Student: The target is peptide deformylase from Succinivibrionaceae: MAILELLYYPDEKLHQASSPVTEFNDELKKLVTDMFETMYADEGIGLAAPQINVFKRIVVIDVVNERKPEDQLVLINPEFISKEGTTGIDEGCLSVPGLRGKVERAEKVTVKAQNLNGEFFEINADGLLAICLQHEIDHLNGKLFIDYLSPLKRNMYRSKAKLLAKERERQKKQQD

The starting minibinder, of 75 residues, is: MDKSLEFIVVHFVRRLAPEISPEEVRRAIRRLTPAERRLWRRLEALRFAGFTRRAVRVARRLARRVARRLLRERQ

Predicted complex (target, then binder):
């Protein structure tokens, strides 16, 4: 079980589209386990594989966040079947620390995906789960919530991102 | 996707005192004591600055105070 390193905005890799998963094997299961642990370590409710430098269509979610198997969602190769309504909350992203912003999302969604055994399932979601699904699936298409915000707000964040990158490098050296 | 600050504090209070409902914790956050409010403002500042680990440590401190207050109120 491992805590994986995150990619951080403005790393260009975060804007890459991810490829489908074609092999449903023990390596995939190990990756998903590590993704959940990484998500929890950073106090997240969702994580997409591109955020940990793996460009495969894999999402993990736990909006209840009690680490119970029944609340843990694994979505492989997810796609939207339908979207209804409009909503929005202030969102934040583990790859964009220190920035929050309101993004327009569908209020209700239906998503088709595969589980760890490659079996198809559908999920109907509203509330926080619907927003989280849209946020995480955007990552698989190379899209971040910051991309919906004004160019001014994105440019202002770049200075903070630079400072935080320096702090992360200091912390790595202290671990050596 | 990250958690809101309220979500983080509710989560940690509930880990310390599972008998307290999420709704009860949310009400307590809306009426913080002066000491709790100082921690909340520090938590906000650290989250805004992007210091995630430091923010989590402050959130845990705040949650301990809130949990103790709520448990005393139940006696």
């Amino acid at each position: 079980m491992a805590i994986l390193e995150l990619l951080y905005y403005p790393d260009e890799k975060l804007h890459q589209a991810s490829s489908p998963v074609t092999e449903f094997n023990d390596e995939l299961k190990k990756l998903v386990t590590d993704m959940f642990e990484t998500m929890y370590a950073d106090e997240g409710i969702g994580l997409a594989a591109p955020q940990i430098n793996v460009f495969k269509r894999i999402v993990v979610i736990d909006v209840v966040n009690e680490r119970k198997p029944e609340d843990q969602l694994v979505l492989i190769n997810p796609e939207f079947i339908s979207k209804e309504g409009t909503t929005g909350i202030d969102e934040g992203c583990l790859s964009v620390p220190g920035l929050r912003g309101k993004v327009e999302r569908a209020e209700k969604v239906t998503v088709k995906a595969q589980n760890l055994n490659g079996e198809f399932f559908e999920i109907n979601a509203d509330g926080l789960l619907a927003i989280c699904l849209q946020h995480e699936i955007d990552h698989l298409n190379g899209k971040l919530f910051i991309d919906y915000l004004s160019p001014l707000k994105r440019n202002m964040y770049r200075s903070k991102a630079k400072l935080l990158a320096k702090e992360r490098e200091r912390q790595k050296k202290q671990q050596d | 996707m990250d958690k809101s600050l309220e979500f983080i504090v509710v989560h940690f209070v509930r880990r310390l005192a599972p008998e307290i409902s999420p709704e009860e914790v949310r009400r307590a956050i809306r009426r913080l004591t002066p000491a709790e409010r100082r921690l909340w403002r520090r938590l906000e500042a650290l989250r805004f600055a992007g210091f995630t680990r430091r923010a989590v440590r402050v959130a845990r401190r705040l949650a301990r105070r809130v949990a103790r207050r709520l448990l005393r109120e139940r006696q």

Where do they meet?

Tutor: The binder's N-terminal loop lies in the site. Its M1 makes backbone hydrogen bonds with target I45, G46 and E136, and nestles among I45, E91, I131, C132 and H135. Binder D2 pairs with the backbone of target G92 and forms a salt bridge with R100, while binder K3 engages target E43, I45 and N65. Further along, binder F7 rests against target I45, N65 and L128, and binder R14 pairs with target E66. All these structures, and every gain, loss or tie that follows, are computed estimates rather than measurements.

Student: Call the best design so far the parent sequence. Is the binder replacement K3M an improvement or a regression?

Tutor: A large predicted regression. Methionine still touches target E43, I45 and N65, but loses the salt bridge and backbone pairing with E43 and the hydrogen bond to N65. Binder F7 also leaves N65. In this setting, nothing seems to compensate for those losses.

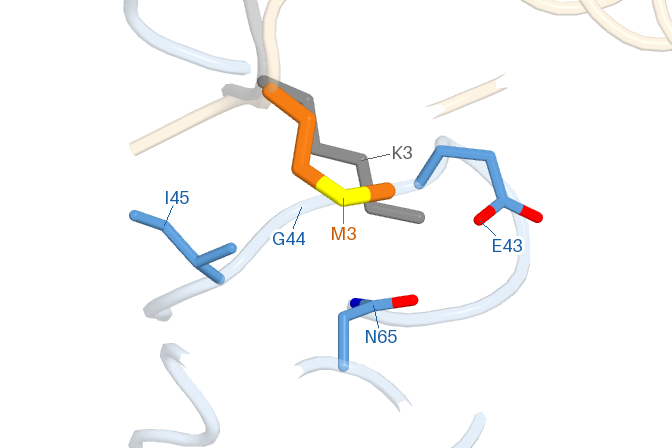
K3M beside target E43, I45 and N65, with the old side chain gray, the new one orange and target residues blue. Throughout, dashed lines are the polar contacts of just the one model drawn; some don't hold up in repeat predictions, and the text doesn't count them.

Student: True or false: F12A, R47T and G50K together would boost affinity.

Tutor: False; predicted affinity falls sharply. In the parent sequence, F12 grazes target E43, R47 sits near the like-charged target R100, and loop residue G50 skims target P97, G98 and L164. The mutant cannot be placed reliably, so its contacts are unknown and no single replacement takes the blame.

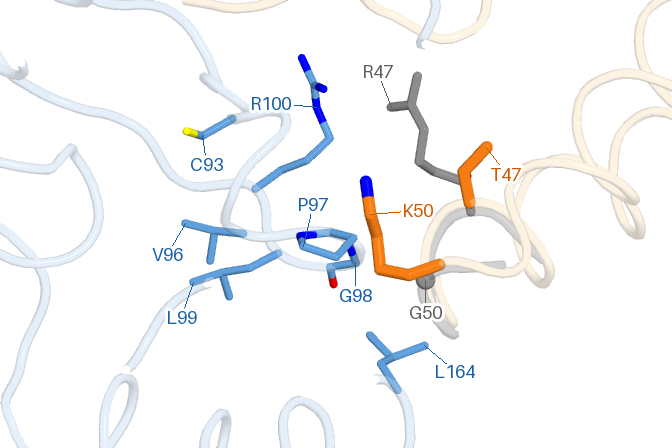
G50K and R47T overlaid on the parent's pose, near target P97, G98, R100 and L164.

Student: Evaluate K3M with I8L and V56L: better binder, worse binder or equivalent?

Tutor: Better, by prediction, and it becomes the parent sequence. M3 gives up the same polar bonds as before, but L8 in helix 1 now reaches target E43, and L56 in helix 4 settles against D42 and E43, where their predecessors made little contact. Binder R15 gains a salt bridge to E43, while binder H11 and T52 meet target N65 and D42 respectively. Since K3M alone hurts, one or both leucines probably make the difference.

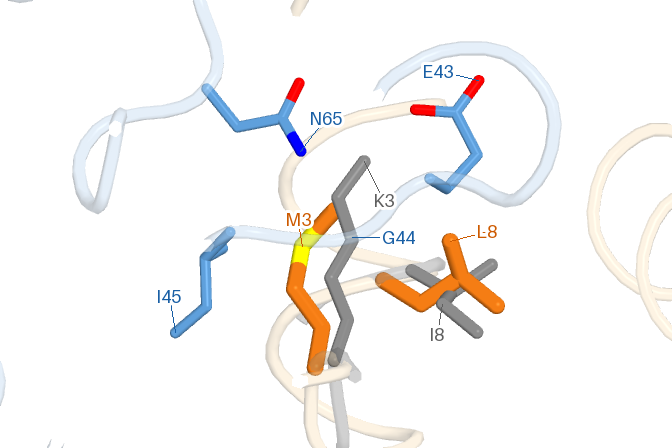
K3M and I8L with target E43, I45 and N65.

Student: Categorise M1E, M3K and L56V together: affinity-enhancing, reducing or neutral.

Tutor: Strongly affinity-reducing, as modelled. No dependable pose emerges. Two replacements restore starting residues, while M1E puts a charge where methionine lay against target I45 and I131. Burying that charge could be costly, but its effect is not isolated.

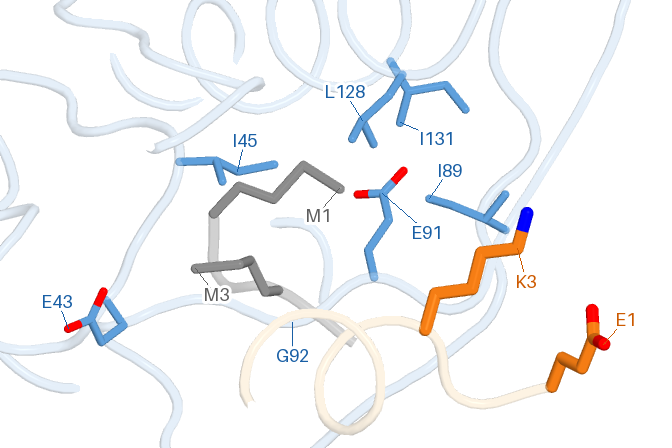
M1E and M3K overlaid on the parent's pose, near target E43, I45, E91 and I131.

Student: With M1N, is binding tightened or loosened?

Tutor: Loosened, going by the prediction. Asparagine keeps the backbone bonds and adds a hydrogen bond to the backbone of target G92, but loses contact with E91 and I131. A shorter, polar side chain apparently fills this pocket less well.

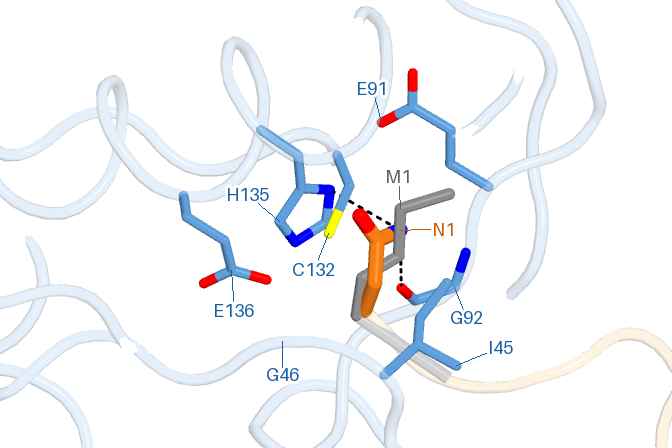
M1N among target I45, E91, G92, C132 and H135.

Student: Is the mutant with M1I, F7W and H11F an improvement or a regression?

Tutor: A large computed regression. I1 falls short of target E91 and I131. In helix 1, W7 leans more fully on target L128, while F11 stays against target N65 but loses histidine's hydrogen bond to the V64 backbone. This mutant alone cannot separate those effects.

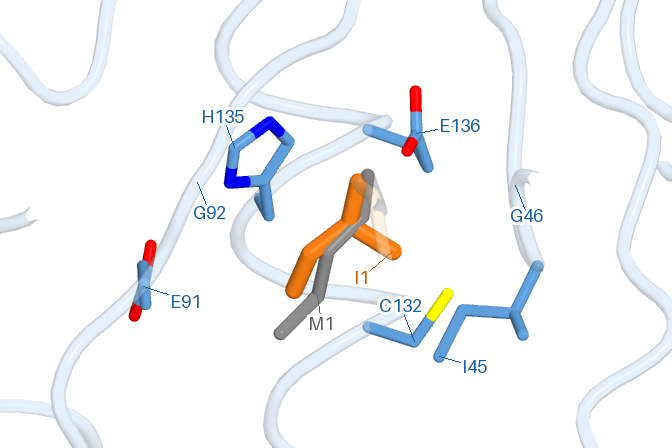
M1I among target I45, E91, C132 and H135.

Student: True or false: H11F alone would boost affinity.

Tutor: False; expected affinity drops steeply. Phenylalanine preserves the contact with target N65, but its ring cannot hydrogen bond to V64. This target loop seems to want a polar partner, and H11F could account for much of the previous loss.

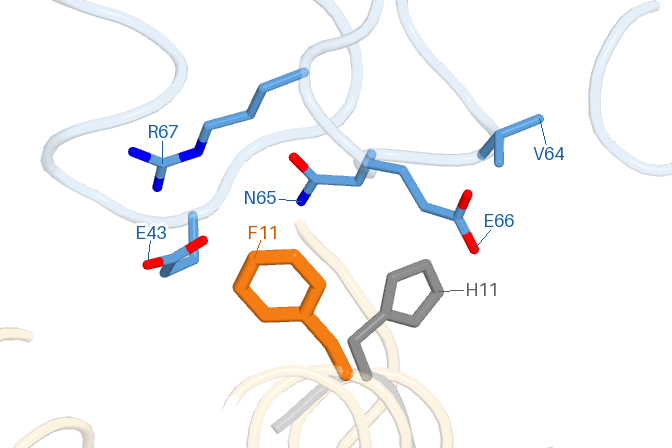
H11F beside target V64, N65 and E66.

Student: Evaluate F12W: better, worse or equivalent?

Tutor: A worse binder, by prediction. Either ring at this helix 1 position lies against target E43, but with tryptophan, binder R15 loses its salt bridge to E43. The extra bulk may disturb that pairing.

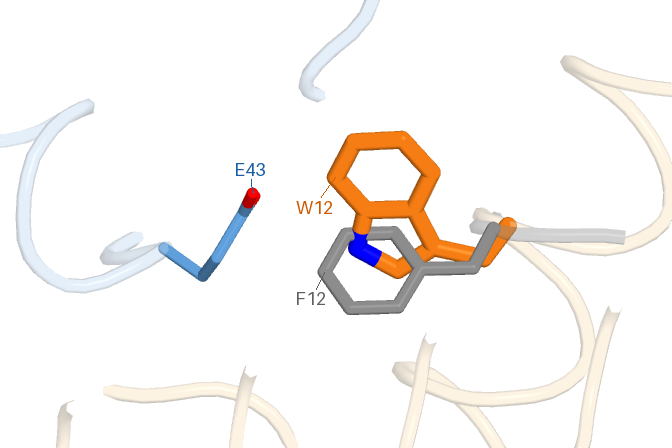
F12W beside target E43.

Student: How would you categorise F48E: enhancing, reducing or neutral?

Tutor: Affinity-enhancing, as computed, so E48 joins the parent sequence. This helix 3 position hydrogen bonds through its backbone to target K160 both before and after, so the contacts do not explain the gain.

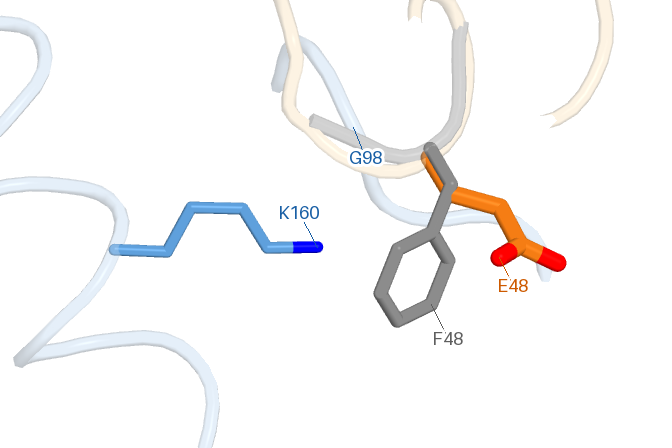
F48E near target G98 and K160.

Student: With E48R, is binding tightened or loosened?

Tutor: Seemingly neither, in the prediction, and E48 stays. The backbone bond to target K160 persists. Since opposite charges fare alike, the earlier gain may come from exchanging phenylalanine for a polar residue.

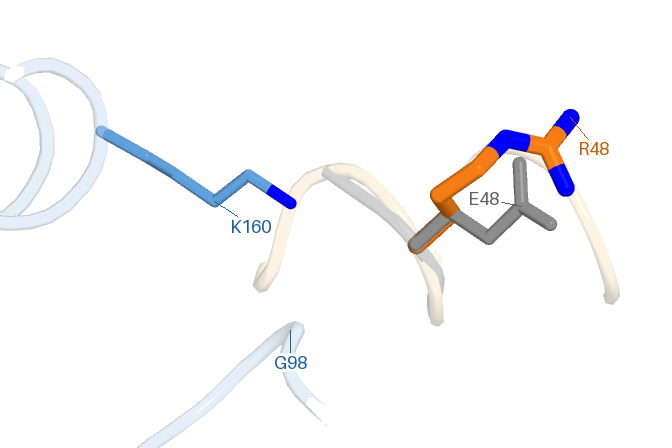
E48R near target G98 and K160.

Student: Is R60Q an improvement or a regression?

Tutor: Neither; it is predicted to perform on par, and R60 stays. Glutamine gives up a salt bridge from helix 4 to target E43. That bridge appears dispensable, perhaps because other binder residues already engage E43.

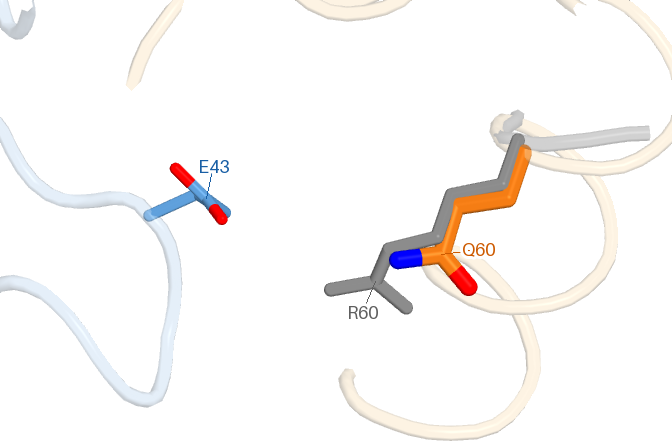
R60Q near target E43.

Student: True or false: D2R would boost affinity.

Tutor: False; modelled affinity goes far down. Arginine keeps the backbone pairing with target G92 and reaches L94 and the C93 backbone. However, aspartate's salt bridge to target R100 and its additional hydrogen bond to G92 disappear, as does the bridge from binder R53 to target D42. A positive charge probably sits poorly near R100.

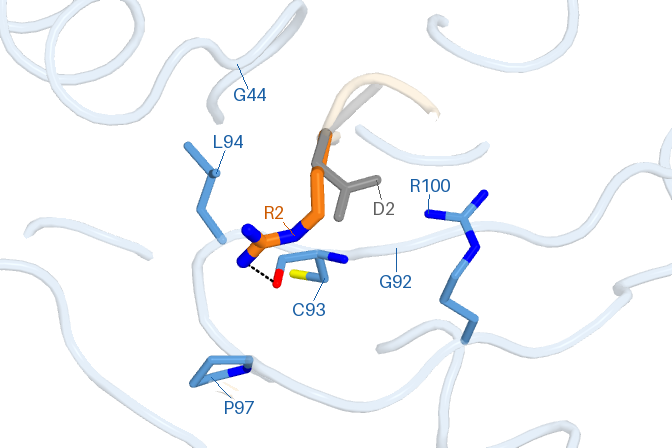
D2R with target G92, C93, L94 and R100.

Student: Evaluate D2N, A49D and L56M together: better, worse or equivalent?

Tutor: A far worse binder, by prediction. N2 makes a hydrogen bond to target R100 in place of the salt bridge. Position 49 still only brushes the target, and M56 keeps leucine's contacts with target D42 and E43. Binder M3 also leaves target I45, and binder R53 loses its bridge to D42. The missing charge at position 2 is a plausible cause, though not an isolated one.

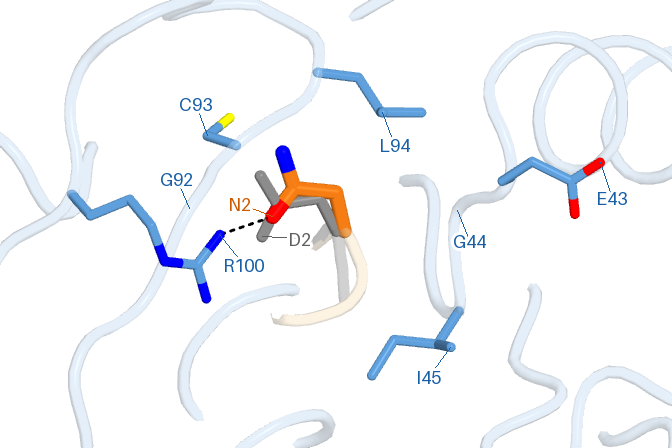
D2N with target I45, G92 and R100.

Student: Categorise M1V: enhancing, reducing or neutral.

Tutor: Affinity-reducing, as modelled. Like asparagine and isoleucine, valine holds the backbone bonds but misses target E91 and I131. Being hydrophobic seems insufficient without methionine's reach.

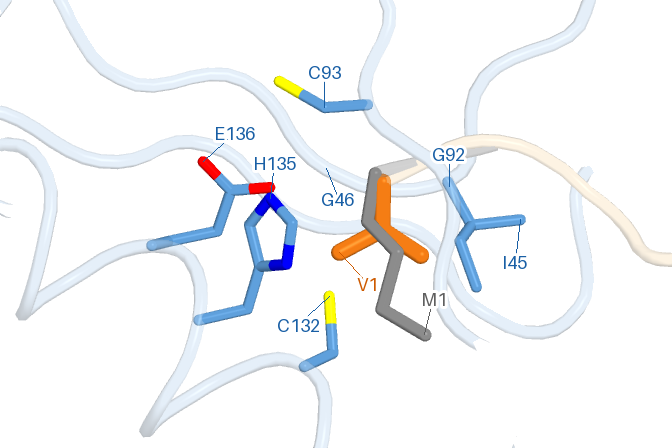
M1V among target I45, G46, C132 and H135.

Student: With H11R, is binding tightened or loosened?

Tutor: Tightened, according to the prediction, and R11 enters the parent sequence. Just before this replacement, H11 hydrogen bonds to both the side chain and backbone of target N65. Arginine keeps the bond to the backbone and extends to E66, forming a salt bridge. Unlike phenylalanine, it offers hydrogen bond donors and a complementary charge, which likely suit this loop.

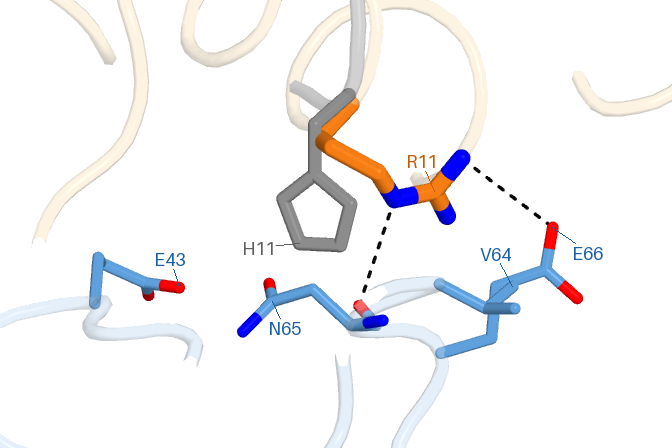
H11R beside target V64, N65 and E66.

Student: Is the mutant with D2L, E48L and R60E an improvement or a regression?

Tutor: A predicted regression. L2 adds contact with target C93 and L94 but forfeits the R100 salt bridge. L48 loses a bridge to target K160 that E48 makes in this parent sequence, and position 60 goes from faint contact to nothing steady. The other mutants make position 2 a likely contributor, but the three effects are entangled.

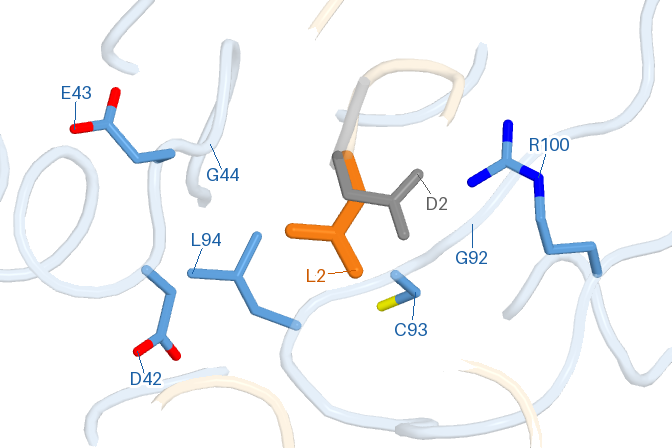
D2L with target G92, C93, L94 and R100.

Student: True or false: D2R would boost affinity now that the parent sequence carries R11.

Tutor: False; computed affinity goes down. R2 touches target L94, and binder M1 picks up target I89, but the R100 salt bridge and the additional bond to G92 are lost again. The added contact apparently cannot repay them.

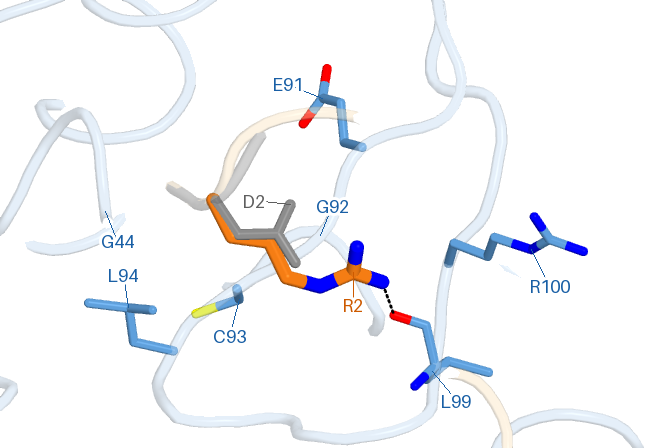
D2R with target E91, G92, L94 and R100.

Student: Which design is best overall?

Tutor: The one carrying K3M, I8L, H11R, F48E and V56L, which has a confidently modelled interface and is predicted to bind far better than the start: MDMSLEFLVVRFVRRLAPEISPEEVRRAIRRLTPAERRLWRRLEALREAGFTRRALRVARRLARRVARRLLRERQ

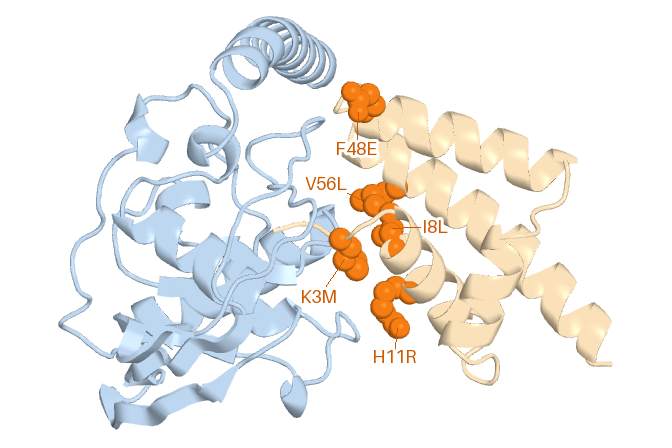
The whole final complex, with the target pale blue, the binder pale orange and side chains that differ from the start as orange spheres.

Student: What does this target want from a binder?

Tutor: The predictions favor an N-terminal loop whose backbone pairs with target I45, G46 and G92. They prefer long, flexible methionine at binder position 1, reaching target E91 and I131, and aspartate at position 2, facing target R100. At position 11 they favor a hydrogen bond donor for the target loop around N65, especially arginine, which also reaches E66.

Around target D42 and E43, they favor binder M3, L8 and L56 as a set, with F12 against E43 and R15 supplying a salt bridge. Binder position 48 does well with a polar residue of either charge, and position 60 can do without its salt bridge.

The predictions argue against shorter residues at position 1, giving up the negative charge at 2, phenylalanine at 11, tryptophan at 12, and methionine at 3 without the accompanying leucines.